# Side-chain substitutions in a nanobody against a bacterial stress-response A/B barrel protein

A helical surface that mixes nonpolar side chains with lysines and carboxylates poses a double problem. A binder must cover the hydrocarbon, including the long stems of the lysines, while leaving each charged tip either paired or exposed to water. The site considered here, on a bacterial stress-response A/B barrel domain-containing protein, is a surface of this kind.

Target sequence: MIKHIVAWKLKEENKKENALKIKVALEDLKDFIPEIKHIEVGINLNNTSAAMDVVLYSEFDNMNDLNSYQVNPHHVKTSNFVKSVVTERKVVDYEV

Starting nanobody: EVQLVESGGGVVQPGGSLRLSCAASGFPLSRAYLYWYRQAAGIERELIASITSRGKTSYVDSVKGRFTISRDNSENTMYLQMNSLRAEDTGLYYCAAVRRVTMDIVTVYWGQGTLVTVSS

The predicted pose of the binder on its target:
């Protein structure tokens, strides 16, 4: 089981609305991308100096499935939107 | 035309109940994520409750156990049942819908708000 975790800081422009859009766009991928075993997007509640704004938590059976997800056309289009509204991206991929 | 219209606001005493409605036209609610926000005077609009297209709900701590968000896709309407109302619940209540319009576009729609006043 592969856990794919991504955190973003958003641009200040339209930040609250863009966070809602990211959540819908990513969570909807479950309907189109069969490799996704679990997907959840969280929006940060506690605004500290170390805080990120939005987090993706996702699960895949193996690294091949994660790679297939990342190149899927639905993910590519969603990723392009996310890139247009963020200033920072950090990733952790790990196995359990 | 896409439109969200809130209704059900009014004046109520502390401890009372109200049910807010948010009727959608011009698009189906069935695939939307739906939200209730409230705005007290002089304060930024705050999210208080949400329901996903799959039915998962979330609430801020100040309303948990007192408020219930729900949807009726056959009536194209979202609801907020508000019980055990307090003076601090006074404010303008907005509904919002977030949905994918095309493969490339996700849009947020807002209602105009309905006023809830909790006073003794």
């Amino acid at each position: 089981m592969i856990k794919h975790i991504v955190a973003w800081k958003l641009k200040e422009e339209n930040k609250k609305e863009n966070a809602l859009k990211i959540k819908v766009a990513l969570e909807d991928l479950k309907d189109f991308i069969p490799e996704i075993k679990h997907i959840e997007v969280g929006i940060n509640l506690n605004n500290t100096s170390a805080a990120m704004d939005v987090v993706l938590y996702s699960e895949f059976d193996n690294m091949n499935d994660l790679n297939s997800y990342q190149v899927n056309p639905h993910h590519v289009k969603t990723s392009n939107f996310v890139k247009s509204v963020v200033t920072e991206r950090k990733v952790v991929d790990y196995e359990v | 035309e896409v439109q969200l219209v809130e209704s059900g606001g009014g004046v109520v005493q502390p401890g009372g109940s109200l049910r807010l409605s948010c009727a959608a036209s011009g698009f189906p609610l069935s695939r939307a994520y739906l939200y209730w926000y409230r705005q007290a005077a002089g304060i930024e609009r705050e999210l208080i409750a949400s329901i996903t297209s799959r039915g998962k709900t979330s609430y801020v701590d100040s309303v948990k156990g007192r408020f219930t968000i729900s949807r009726d896709n056959s009536e194209n309407t979202m609801y907020l049942q508000m019980n055990s109302l307090r003076a601090e619940d006074t404010g303008l209540y907005y509904c919002a819908a977030v949905r994918r319009v095309t493969m490339d576009i996700v849009t947020v729609y807002w209602g105009q708000g309905t006023l809830v006043t909790v006073s003794s």

All structures and changes in binding come from computation, and none has been measured. Residues are numbered sequentially along each chain, without an antibody numbering scheme.

One helical stretch of the target presents L20, V24 and A25 among E17, K21, K23, E27 and D28, and a second presents P73, H74, K77, T78 and F81. The starting nanobody meets the first with all three complementarity-determining regions (CDRs) and some framework, and reaches the second with CDR3. Each candidate is made from, and compared with, the best variant so far, called the working design.

## R54Y + V108S

With R54Y in CDR2 and V108S in CDR3, predicted affinity is lower. In the working design, binder R54 lies against target K30 and forms a salt bridge with D31, while binder V108 rests on target E17 and K21. The candidate cannot be placed reliably on the target. Loss of either the charge pair or the nonpolar contact could be responsible, and neither substitution is kept.

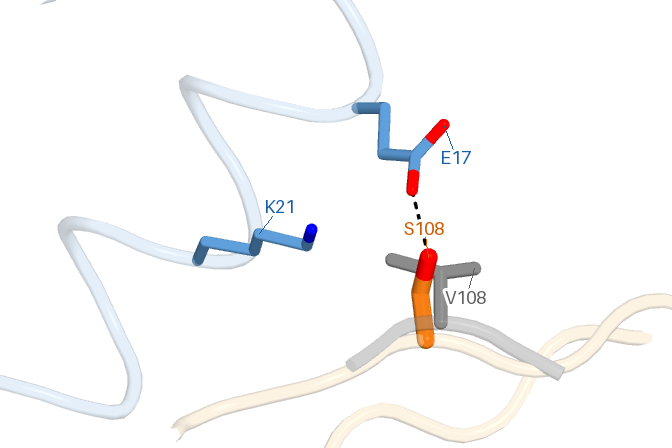
V108S beside target E17 and K21, with the old side chain in gray, the new one in orange and target residues in blue. These views use one predicted model apiece and draw its polar contacts as dashes; the text follows the consensus of the predictions, so the two can differ.

## Y33L + M103Y

Combining Y33L in CDR1 with M103Y in CDR3 is predicted to be severely damaging. Binder Y33 covers target K23, V24 and E27 and hydrogen-bonds to E27, and binder M103 lies across target P73, H74 and K77. Leucine has neither the ring nor the hydroxyl of Y33, and tyrosine is bulkier than methionine. Without a dependable model of the complex, either explanation remains possible. The pair is discarded.

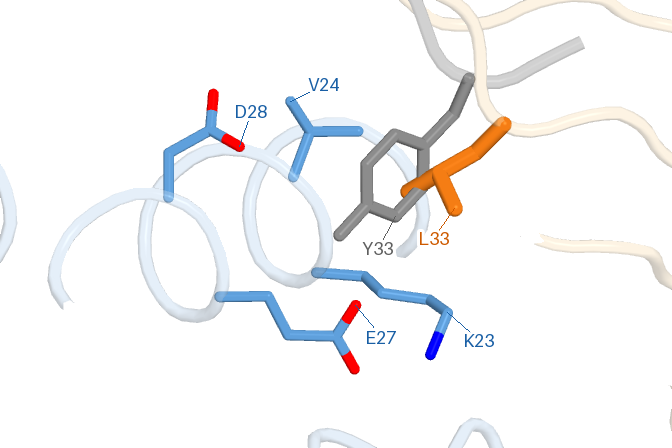
Y33L with target K23, V24, E27 and D28.

## V108M

Computed binding goes up with V108M in CDR3. Valine contacts target E17 and K21, whereas methionine contacts E17 and L20, suggesting that a longer, flexible chain reaches the hydrophobic patch more easily. Elsewhere, binder R31 gains a salt bridge to target D28, binder V98 meets target K21, and binder R100 hydrogen-bonds to target T78. Two framework links disappear, from E44 to target K16 and from W110 to target E17. V108M enters the working design.

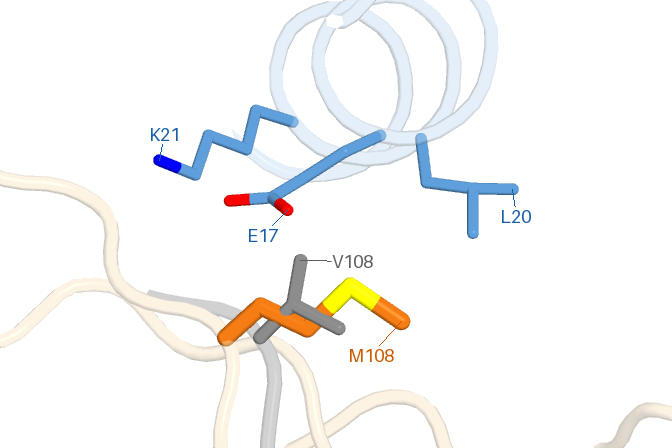
V108M with target E17, L20 and K21.

## D104G + T107A

The CDR3 pair D104G + T107A is predicted to be beneficial. Binder D104 gives up its salt bridge to target K77, leaving a glycine that only grazes K77 and F81. Binder position 107 stays at the margin of target K21. Meanwhile, binder R100 settles against target F32 and loses its hydrogen bonds to T78 and the A25 backbone. Smaller residues may let the loop sit more comfortably, although their contributions cannot be separated. Both are carried forward.

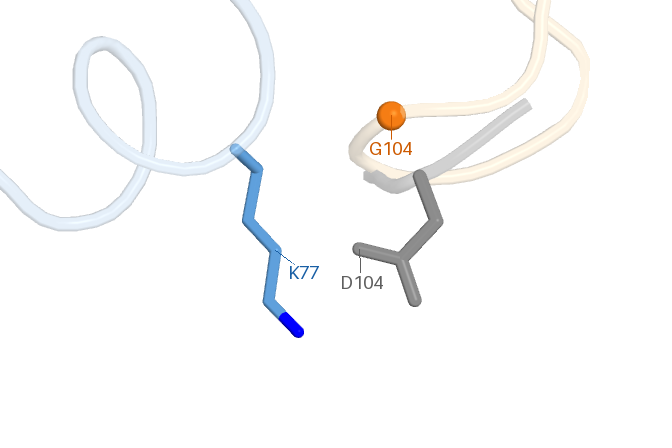
D104G beside target K77.

## G104A

Predicted binding is essentially unchanged by G104A. Like glycine, alanine at this CDR3 position only brushes target K77 and F81. Binder R100 regains its hydrogen bonds to target T78 and the A25 backbone but leaves F32. There appears to be room for a methyl group, with no evident benefit, and the working design retains glycine.

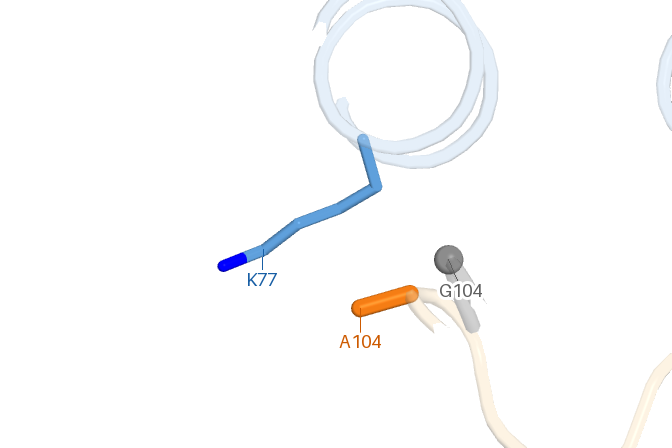
G104A beside target K77.

## R31N + V106Q

When R31N in CDR1 accompanies V106Q in CDR3, computed binding goes down sharply. Binder R31 pairs with target D28 and D31 and touches F32, while binder V106 sits against target K21 and A25. The candidate's placement is uncertain, but removing a positive charge near carboxylates and putting an amide on a nonpolar patch are both plausible costs. Neither change is adopted.

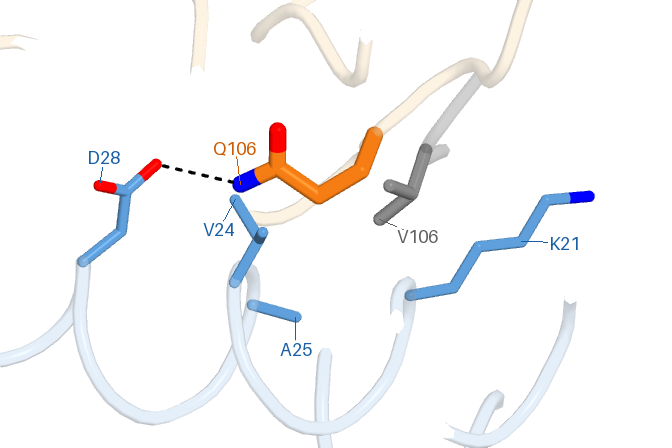
V106Q with target K21, V24, A25 and D28.

## L29V + R54Y

L29V in CDR1 together with R54Y in CDR2 gives higher predicted affinity. Binder position 29 has no persistent target contact with either side chain. At binder position 54, the salt bridge to target D31 gives way to a tyrosine that lies against E27 and hydrogen-bonds to it. This contact is a reasonable explanation, though L29V could act through loop shape. Both join the working design. The result also points to V108S as the likelier liability in R54Y + V108S.

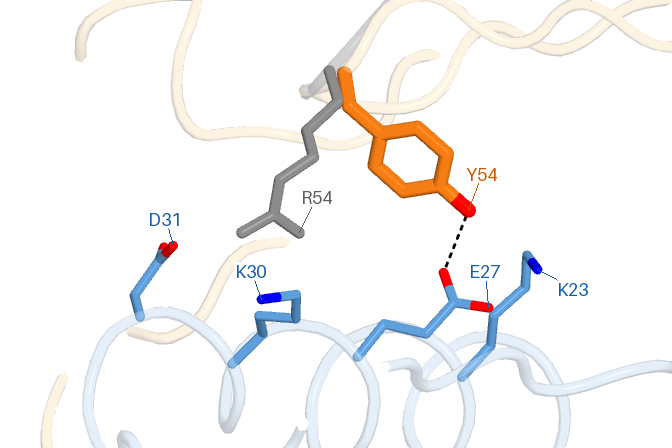
R54Y with target K23, E27, K30 and D31.

## R99W + G104Q

In CDR3, R99W + G104Q is predicted to be strongly deleterious. Binder position 99 makes only glancing contact with target V24 before and after. Binder Q104 now leans on target K77, and binder R100 recovers its hydrogen bond to the target A25 backbone. These contacts do not explain the decline, which may instead reflect the strain of larger residues within the loop. The working design stands.

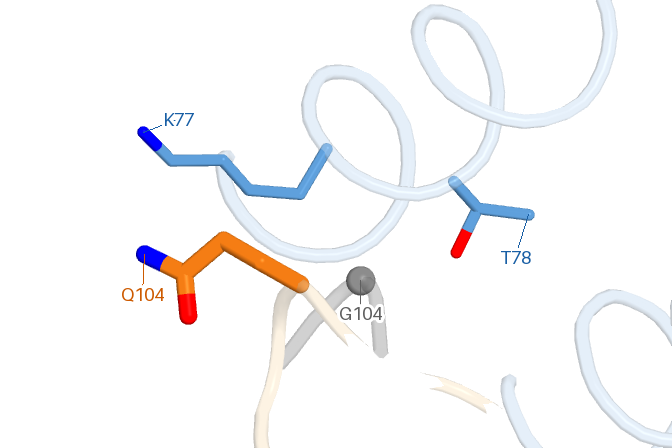
G104Q with target K77 and T78.

## V98I + M108K

With the CDR3 substitutions V98I + M108K, predicted binding is greatly reduced. The nanobody shifts on the target. Its position 98 leaves target L20, K21 and V24 for V71 and P73, its position 108 leaves E17 and L20 for P73, and its V106 loses target V24. A new charge near the hydrophobic patch, extra bulk at position 98, or both may disfavor the original fit. The candidate is set aside.

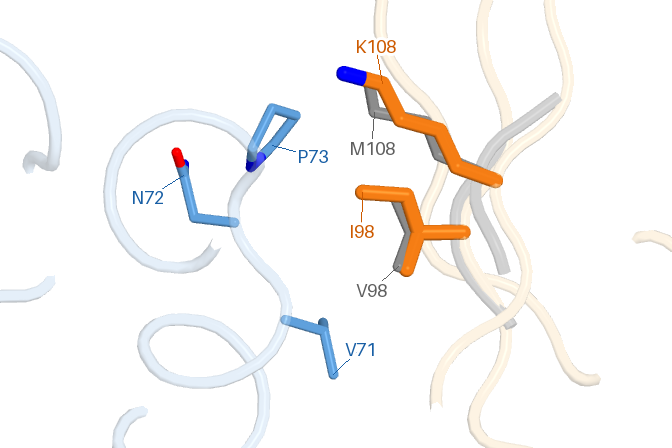
V98I + M108K with target V71, N72 and P73, the old binder overlaid on the new pose.

## M108Y

On its own, M108Y makes predicted affinity much lower. Methionine at this CDR3 position fits against target E17 and L20, whereas the tyrosine variant yields no trustworthy arrangement. A rigid ring probably cannot adapt to the space that a flexible chain occupies. Methionine stays.

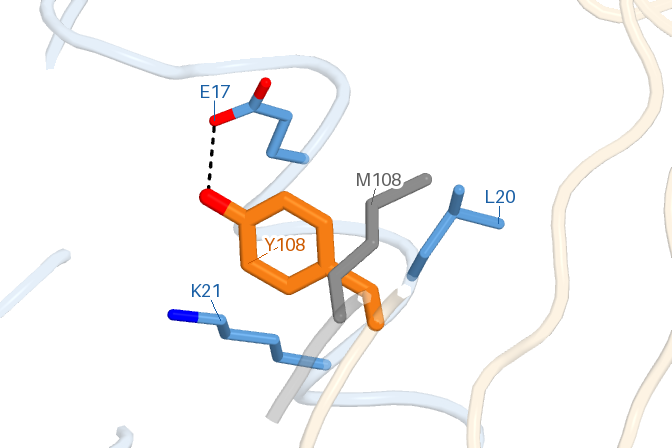
M108Y with target E17, L20 and K21.

## T52E + V98Y

Computed binding goes down for T52E in CDR2 combined with V98Y in CDR3. Binder T52 scarcely reaches target K23. Glutamate forms a salt bridge with that lysine but also approaches the like charge of target E27. Binder Y98 keeps the valine's contacts with target L20, K21 and V24, and the binder G104 backbone gains a hydrogen bond to target T78.

However, binder Y33 loses target K23, binder M108 loses target E17, and binder Y54 no longer hydrogen-bonds to target E27. Repulsion or crowding may outweigh the new polar links, and the pair is not retained.

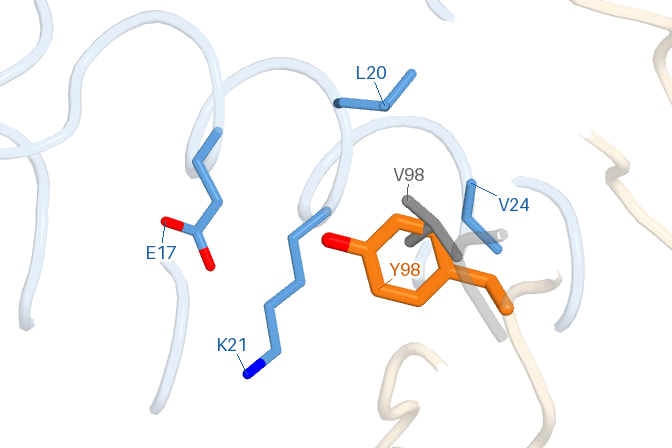
V98Y with target E17, L20, K21 and V24.

## V106L

The CDR3 substitution V106L is predicted to be deleterious. Leucine preserves the contacts with target K21, V24 and A25 and adds F81, while binder M103 gains target F32. The added contacts do not account for the outcome. Compact, β-branched valine may simply suit the pocket or the loop backbone better, and it remains in place.

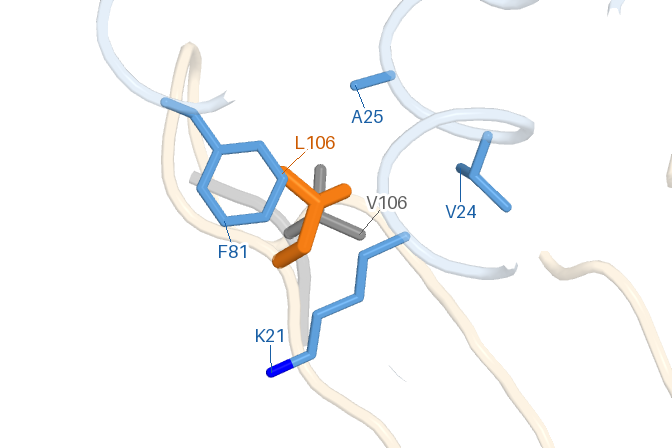
V106L with target K21, V24, A25 and F81.

## M103Y + A107Q

Predicted affinity is far lower with M103Y + A107Q, both in CDR3. Tyrosine meets target H74 and K77 as methionine does, and binder position 107 remains peripheral to target K21, so the contacts offer no explanation. M103Y has now appeared in two strongly disfavored candidates, which casts suspicion on it without isolating its effect. Neither substitution is kept.

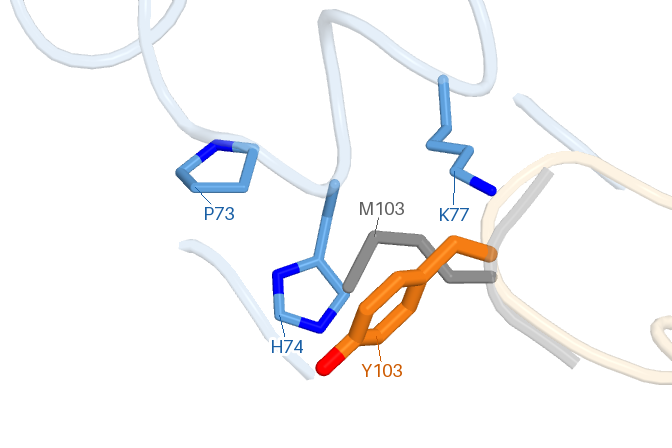
M103Y with target P73, H74 and K77.

## R100Y

R100Y in CDR3 is predicted to be highly damaging. In the working design, the arginine lies along target D28 and F32, and no reliable complex emerges once it is replaced. Arginine plausibly suits this boundary by offering a positive charge near the carboxylate and a flexible stem for nonpolar contact, a combination tyrosine lacks. R100 is retained.

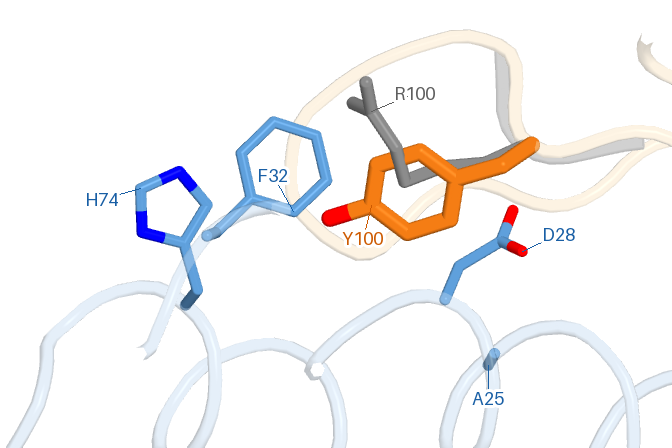
R100Y with target A25, D28, F32 and H74.

## M103P

M103P is predicted to be neutral. Proline at this CDR3 position keeps contact with target K77 but loses H74. Nearby, binder V106 gains a backbone hydrogen bond to target K21 and parts from V24. These changes may offset one another, and the full length of methionine appears dispensable. With no clear gain, the working design keeps M103.

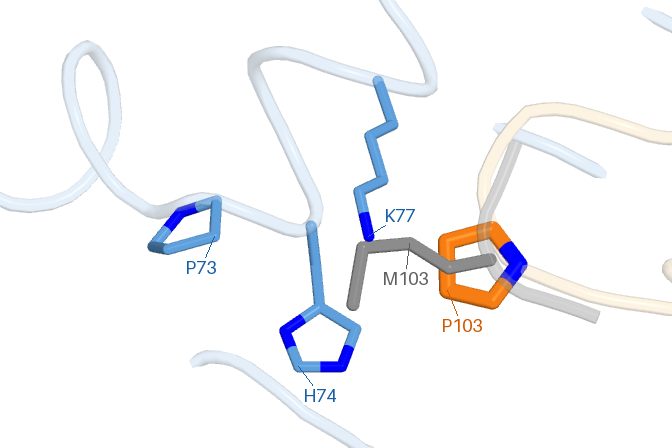
M103P with target P73, H74 and K77.

## V98Y + M108Y

For V98Y + M108Y in CDR3, computed binding goes down steeply. Binder V98 and M108 converge on target L20, with the valine also covering K21 and V24 and the methionine E17. The candidate's binding geometry is unresolved. Two rings may overcrowd this region, although M108Y alone already produces a large predicted loss. Both substitutions are dropped.

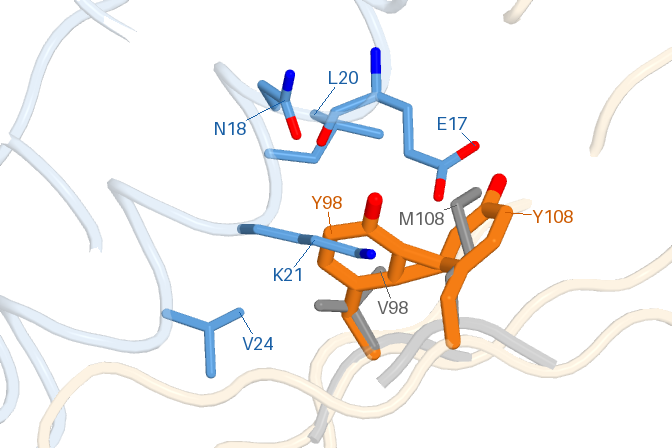
V98Y + M108Y with target E17, N18, L20, K21 and V24, the variant overlaid on the earlier design's pose.

## The resulting design and the preferences of the site

The best design in the series carries L29V + R54Y + D104G + T107A + V108M. Its predicted affinity is much higher than that of the starting nanobody, and its interface is modelled with confidence.

Final sequence: EVQLVESGGGVVQPGGSLRLSCAASGFPVSRAYLYWYRQAAGIERELIASITSYGKTSYVDSVKGRFTISRDNSENTMYLQMNSLRAEDTGLYYCAAVRRVTMGIVAMYWGQGTLVTVSS

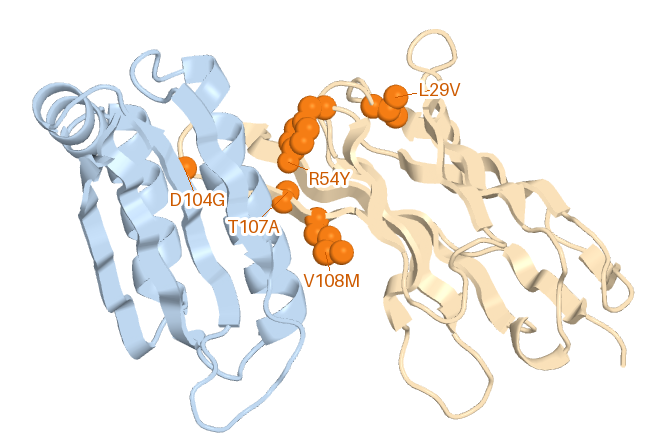
The whole final complex, with the target in pale blue, the binder in pale orange and side chains that differ from the start as orange spheres.

The predictions favor a closely fitted nonpolar cover over target L20, V24, A25 and the neighboring K21. The binder supplies it with compact valines at 98 and 106 and a flexible methionine at 108, supported by Y35. Binder tyrosines 33 and 54 suit the adjoining polar edge, where both contact and hydrogen-bond to target E27. Binder position 100 favors arginine beside target D28 and F32. Toward target K77, the binder accepts methionine or proline at 103 and does best with glycine or alanine at 104.

The clearest things to avoid in the binder are tyrosine at 100 or 108 and leucine at 106. Evidence from paired substitutions argues, less firmly, against extra bulk at 98, tyrosine at 103, and glutamine at 106 or serine or lysine at 108. An added contact or salt bridge does not by itself ensure higher predicted affinity here, where the size and flexibility of each side chain appear to matter at least as much.